The target is subunit A of glutamine-hydrolyzing GMP synthase, the subunit that releases ammonia from glutamine for GMP synthesis.

Target sequence: MKVYVIDNGGQWTHREWRVLKYLKVDTKILPNTTPFEEIGDVDALVLSGGSPSIASEAGRMGNNGLYLDKAPYPILGICAGMQFLCTHFGGTMGPAARPEFGKATLHVDSDGDIFNGLPREFTVWQSHNDEVKTLSEDFEVLAHTDSCRIEAVKHRKRPIYGLQFHPEVENTDHGYDIFSNFLKVVEQWNK

Starting sequence of the 65-residue minibinder: QEFVYIDDFEDEEDYDRFFDEFKEALFKKYGKDGSDYDFFIAFLNSEDFDEDLYEFFEEYKEERQ

Here is the predicted structure of the unmutated complex.
Amino acid sequence: MKVYVIDNGGQWTHREWRVLKYLKVDTKILPNTTPFEEIGDVDALVLSGGSPSIASEAGRMGNNGLYLDKAPYPILGICAGMQFLCTHFGGTMGPAARPEFGKATLHVDSDGDIFNGLPREFTVWQSHNDEVKTLSEDFEVLAHTDSCRIEAVKHRKRPIYGLQFHPEVENTDHGYDIFSNFLKVVEQWNK
Amino acid sequence: QEFVYIDDFEDEEDYDRFFDEFKEALFKKYGKDGSDYDFFIAFLNSEDFDEDLYEFFEEYKEERQ
Repeated sequence: MKVYVIDNGGQWTHREWRVLKYLKVDTKILPNTTPFEEIGDVDALVLSGGSPSIASEAGRMGNNGLYLDKAPYPILGICAGMQFLCTHFGGTMGPAARPEFGKATLHVDSDGDIFNGLPREFTVWQSHNDEVKTLSEDFEVLAHTDSCRIEAVKHRKRPIYGLQFHPEVENTDHGYDIFSNFLKVVEQWNK
Repeated sequence: QEFVYIDDFEDEEDYDRFFDEFKEALFKKYGKDGSDYDFFIAFLNSEDFDEDLYEFFEEYKEERQ
């Protein structure tokens, strides 16, 4: 299985790569300026977090829009990667009413897929000043925190997932399980 | 292996400053004219990343005591 990480300038892009390596995935990190045709035959992409505010700096997300439009395989967006994919498909974002940094309790609203077999509540690590405000009808909300209503999303027709929190850092409970569940989605999609 | 943990920092701005200083130190020590980002991408793909980050973190802490 081959799953590449797209670097959007995130603090923990290497940790996403590390988790995939631990899960024995063939993985590498690519610049977000990589032409889609140069990515090659992969089974999925992970879109990393980034420092840029998507509301004002979306151009710094490079070719992420092309990946979302053209990829025939699953995509997981993390933090800024989630915010970008949500707005790319017609959602809106802006400054968080309550920015989150540190531990928060995630409440799983829709279990299964990436949350399969996980508790309905667990600790996640947050680092965001912006949040998704609205979603297109093509997306459903999977989880929330007390401070942020849209913490995980899924496209209703395509295997596109977004997480506002950071599953790749050790401060998130079940982070490896979330990645493992995403890899099961990837396997099922490519059958 | 020793790791830098996010709990070692006061807040996001403290971690961001640390990480930016780490990147600048890497570029000063190993960087080439013209393509610091290509070097950084290659380094992100390296097993050495966590060890070098941790060694820099130990120096960072000592300078701030």

The site on the target takes in helical H14, R15, W17 and R18; strand residues D7, K28 to P31, F101, W125, S127 and H128; and loops bearing G9 to W12, N129 and V169 to N171. All structures and binding effects here are computed, not measured. Each mutant is compared with the reference, the best design so far, initially the starting sequence.

## Y37W

Is Y37W a good or a bad idea for binding?

Prediction: A bad idea; binding drops. In the binder's second helix, Y37 hydrogen-bonds to target D7 and rests against target P31. The mutant has no reliable pose, but tryptophan is bulkier and lacks the hydroxyl, and either difference could matter.

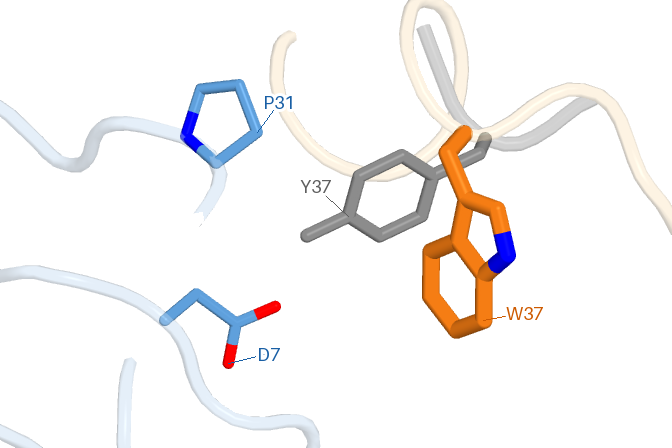
Y37W beside target D7 and P31, with the old side chain gray, the new one orange and target residues blue. Dashes in these pictures mark polar contacts in a single prediction; the text goes by what most predictions agree on, which may be fewer bonds.

## Y37F

Should Y37F go into the affinity-maturation round?

Prediction: No; it seems to undermine binding severely. Phenylalanine keeps the ring yet gives no dependable pose. Both replacements remove the hydroxyl, suggesting that its hydrogen bond to target D7 matters.

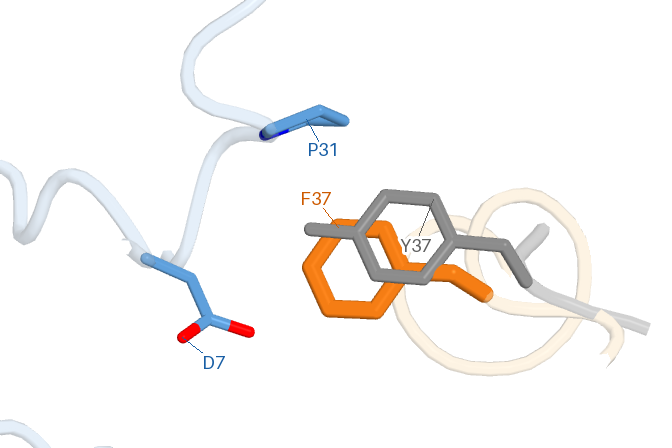
Y37F with target D7 and P31.

## D7T

Does D7T favour or disfavour binding?

Prediction: It does neither. The binder's D7, in the opening loop, lies against target W125 and hydrogen-bonds to target N171. Threonine keeps the packing and loses the bond, which therefore looks dispensable. The reference retains aspartate.

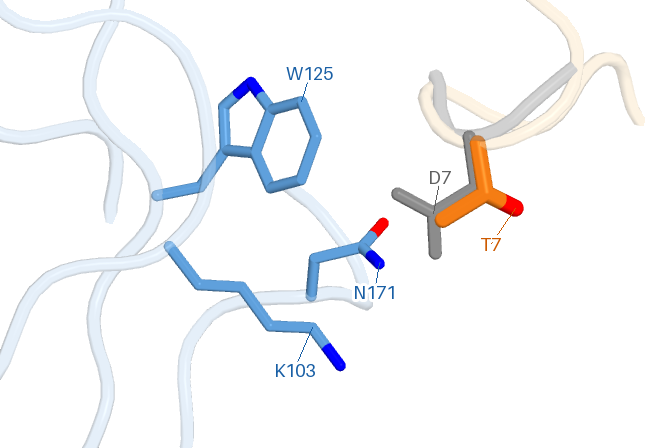
D7T near target K103, W125 and N171.

## F49E

Does F49E improve binding, or is it a liability?

Prediction: It is a major liability. F49, in the binder's third helix, sits against target H14. Glutamate puts a charge in place of that nonpolar ring, and the complex cannot be modelled with confidence.

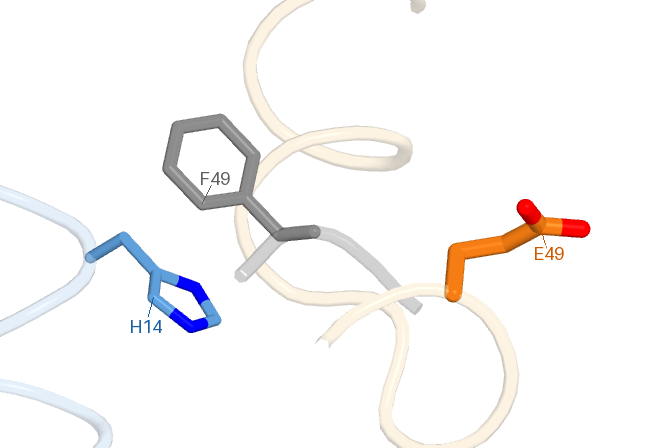
F49E overlaid on the reference pose, beside target H14.

## D16Q

Is D16Q a good idea or a bad one?

Prediction: Neither, really; binding holds steady. D16, in the binder's first helix, hydrogen-bonds to target Q11. Glutamine keeps that bond and adds packing on Q11, so the negative charge appears unnecessary. The substitution is not carried forward.

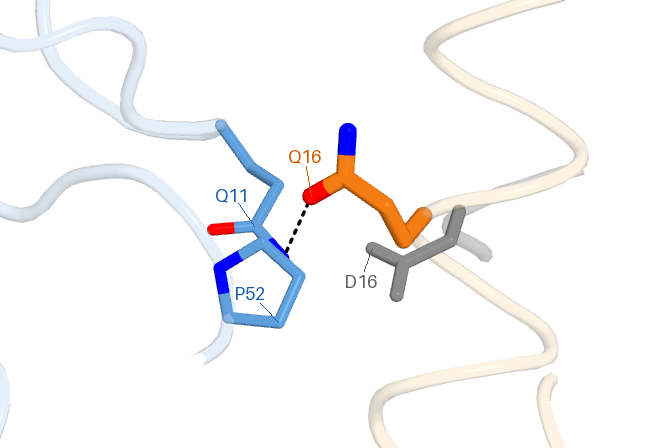
D16Q near target Q11 and P52.

## F49S

Does F49S belong in affinity maturation?

Prediction: No; it seems to weaken binding greatly. Serine offers little surface to replace the ring against target H14, and the pose is uncertain. Since serine is neutral, glutamate's charge alone is unlikely to explain this position's sensitivity.

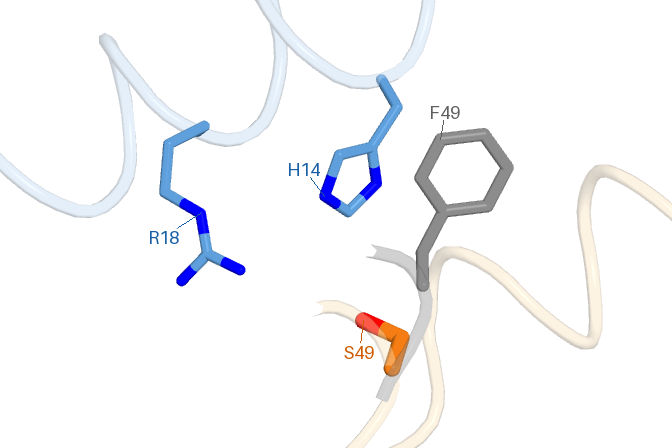
F49S laid onto the reference pose, with target H14 and R18.

## L44I

Is L44I favourable or unfavourable for binding?

Prediction: Strongly unfavourable. L44, in the binder's second helix, touches target I29 and hydrogen-bonds through its backbone to target H14. The mutant yields no trustworthy pose. Isoleucine is equally large but branches nearer the backbone, which may spoil the fit or strain the helix.

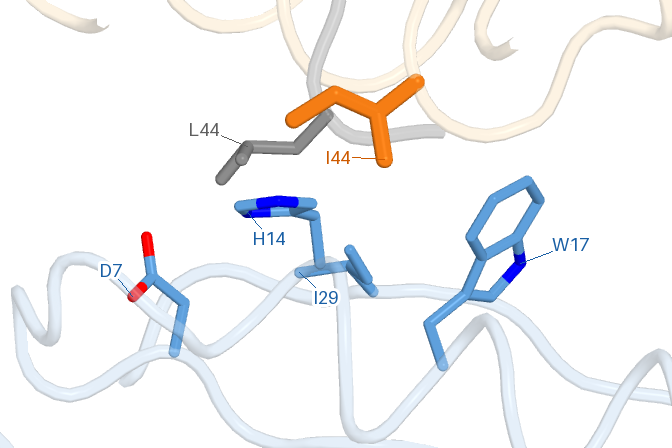
L44I among target D7, H14, W17 and I29.

## F49N

Is F49N an improvement or a liability?

Prediction: A serious liability. Asparagine, too, leaves the binder's placement unresolved. Three different polar replacements fare badly, suggesting that this position needs a large nonpolar surface, whether for covering target H14 or supporting the binder's fold.

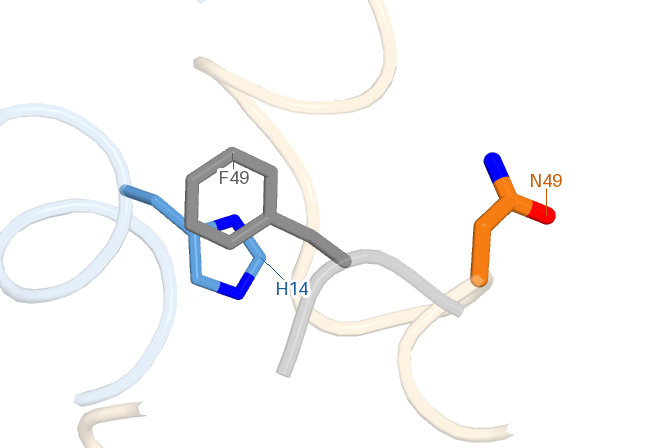
F49N superimposed on the reference pose, next to target H14.

## N45L

Good idea or bad idea: N45L?

Prediction: Bad idea; binding drops sharply. N45, in the binder's second helix, contacts target K28 and I29 and hydrogen-bonds to the I29 backbone. Leucine is similar in size but lacks the amide, a plausible reason why no convincing pose emerges.

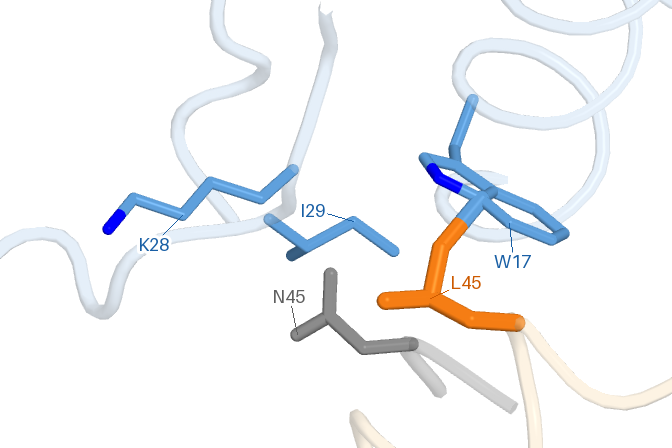
N45L beside target W17, K28 and I29.

## D50P

Should affinity maturation include D50P?

Prediction: No; it seems to damage binding badly. The binder's D50 hydrogen-bonds to target H14 and forms salt bridges with target R15 and R18. Proline cannot supply those side-chain interactions and may distort the third helix. With the pose in doubt, these explanations cannot be separated.

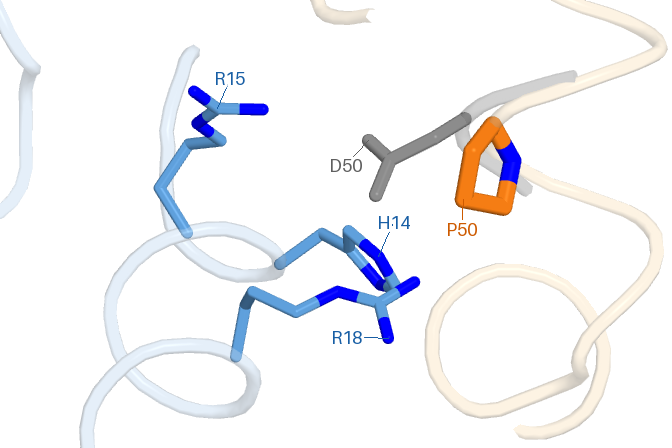
D50P placed on the reference pose, with target H14, R15 and R18.

## S46E

Does S46E work for or against binding?

Prediction: Heavily against. S46, in a binder loop, only grazes target H14 and W17, so its contacts do not explain the result. The mutant has no reliable pose; glutamate might crowd the loop or repel the binder's own E47 and D50.

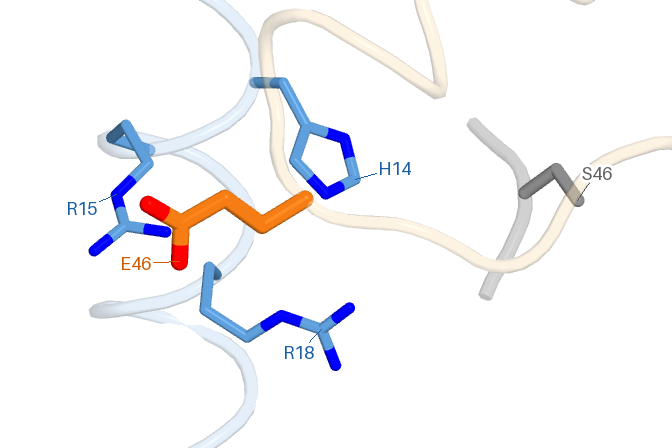
S46E overlaid on the reference pose, near target H14, R15 and R18.

## N45R

Does N45R improve binding, or is it a liability?

Prediction: It is a large liability. Arginine can donate hydrogen bonds, but it is long and brings positive charge near target K28, and no dependable pose results. Taken with leucine, this suggests that asparagine's short amide suits the backbone of target I29.

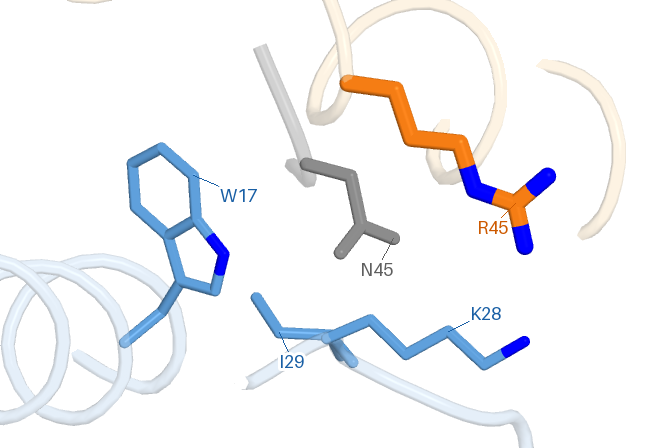
N45R laid onto the reference pose, beside target W17, K28 and I29.

## Y15L

Is Y15L a good or a bad idea for binding?

Prediction: A good idea; affinity rises substantially. Y15, in the binder's first helix, rests on target Q11 and W12. Leucine keeps both and also contacts target F101. Binder F19 gains packing on W12, while binder E12 loses its hydrogen bond to target S127. The smaller side chain probably lets the helix settle better against this aromatic patch. This mutant becomes the reference.

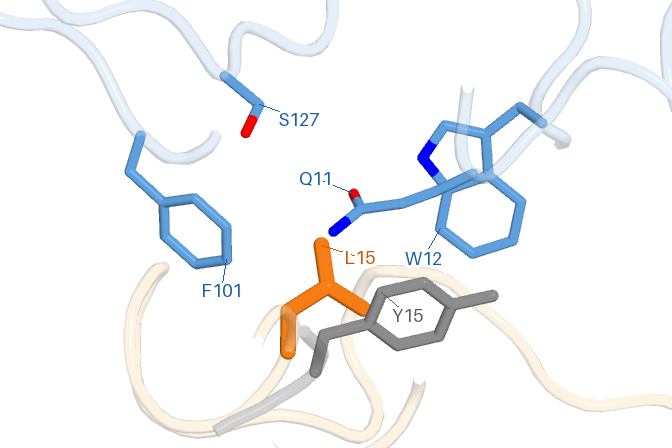
Y15L among target Q11, W12, F101 and S127.

## F19Y

Should F19Y go into the maturation round?

Prediction: Yes; it seems to boost binding. Further along the first helix, F19 lies against target Q11 and W12, whereas tyrosine contacts G10 and Q11. Binder E12 gains contact with target H128, and binder F3 loses it with target R15. A more polar ring may suit this loop, though no new hydrogen bond accounts for the gain. The reference is now Y15L/F19Y.

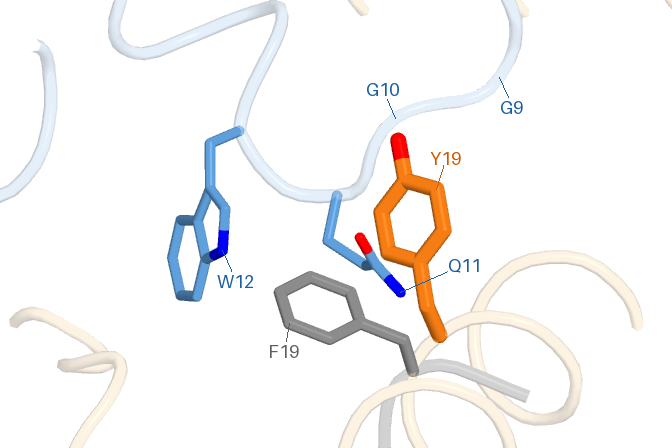
F19Y beside target G9, G10, Q11 and W12.

## I6P

Does I6P favour or disfavour binding?

Prediction: It favours binding. In the reference, the binder's loop residue I6 touches target W12, F101, W125, V169 and N171. Proline keeps all but F101. Binder N45 gains packing on target K28, while binder D7, Y19 and I41 lose packing on target N171, G10 and D7, respectively. Added contact is thus an unlikely explanation; proline may instead hold the loop in its bound shape. I6P joins the reference.

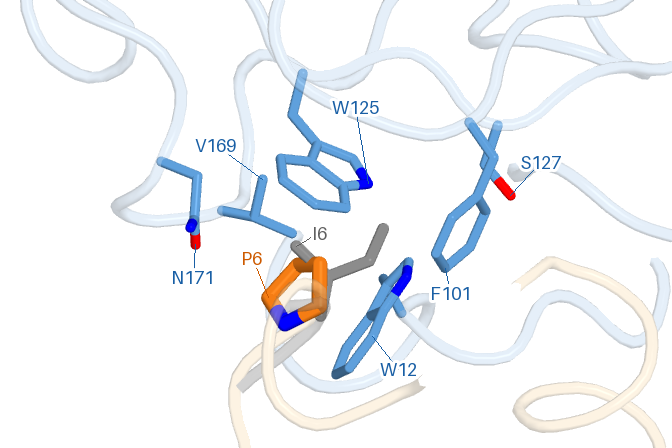
I6P surrounded by target W12, F101, W125, S127, V169 and N171.

## Y19T

Is Y19T an improvement or a liability?

Prediction: A major liability. Both tyrosine and threonine touch target Q11, so the contacts alone do not explain it. Threonine offers far less surface than either aromatic residue tried here and suits helices less well, which may be the cause.

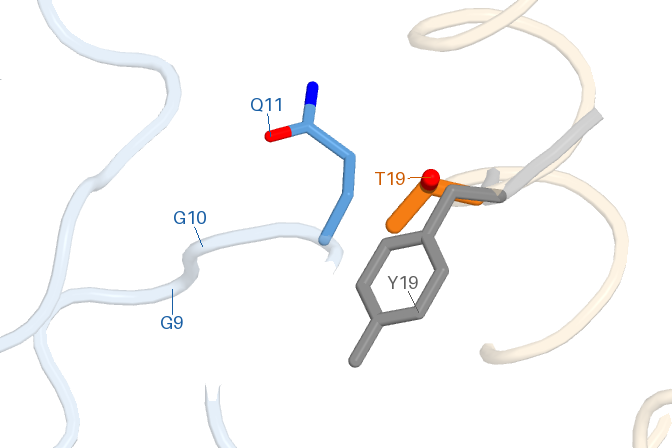
Y19T near target G9, G10 and Q11.

## F57Y

Good idea or bad idea: F57Y?

Prediction: Bad idea; binding drops steeply. Neither residue at this position in the binder's third helix makes lasting contact with the target. Yet binder Y5, P6 and L44 lose packing on target E170, V169 and D7, respectively, while binder I41 regains it on target D7. The hydroxyl may disturb the binder's internal packing and shift the interface indirectly.

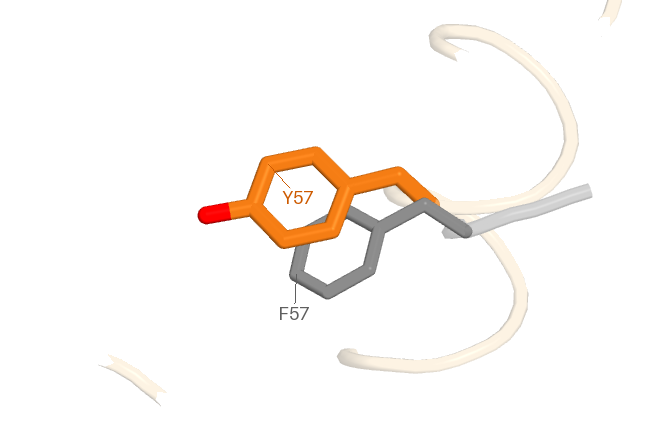
F57Y, with no target residue close enough to be drawn.

## The resulting design

The best design overall is I6P/Y15L/F19Y. It has a confidently modelled interface and is predicted to bind far better than the starting design.

Final sequence: QEFVYPDDFEDEEDLDRFYDEFKEALFKKYGKDGSDYDFFIAFLNSEDFDEDLYEFFEEYKEERQ

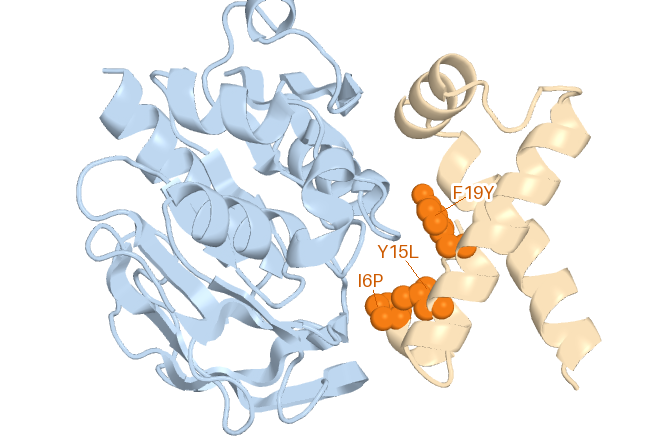
The whole final complex, with the target pale blue, the binder pale orange and side chains that differ from the start as orange spheres.

## What the target wants

The predictions favour compact nonpolar side chains at the aromatic patch formed by target W12, F101 and W125: leucine at binder position 15 and proline at 6. Beside target Q11, they favour an aromatic residue at binder position 19, with tyrosine ahead of phenylalanine.

Elsewhere they favour keeping the binder's existing matches. Y37 offers a hydroxyl to target D7, L44 fits against target I29, and N45 bonds to the I29 backbone. F49 covers target H14, and acidic D50 pairs with target R15 and R18. Binder positions 7 and 16 look more forgiving, accepting threonine and glutamine, respectively.

The predictions argue against losing the hydroxyl at binder position 37 or the amide at 45, and against isoleucine at 44, polar residues at 49, proline at 50 and threonine at 19. They also disfavour glutamate at 46 and tyrosine at 57, so a position with little target contact is not necessarily free to change.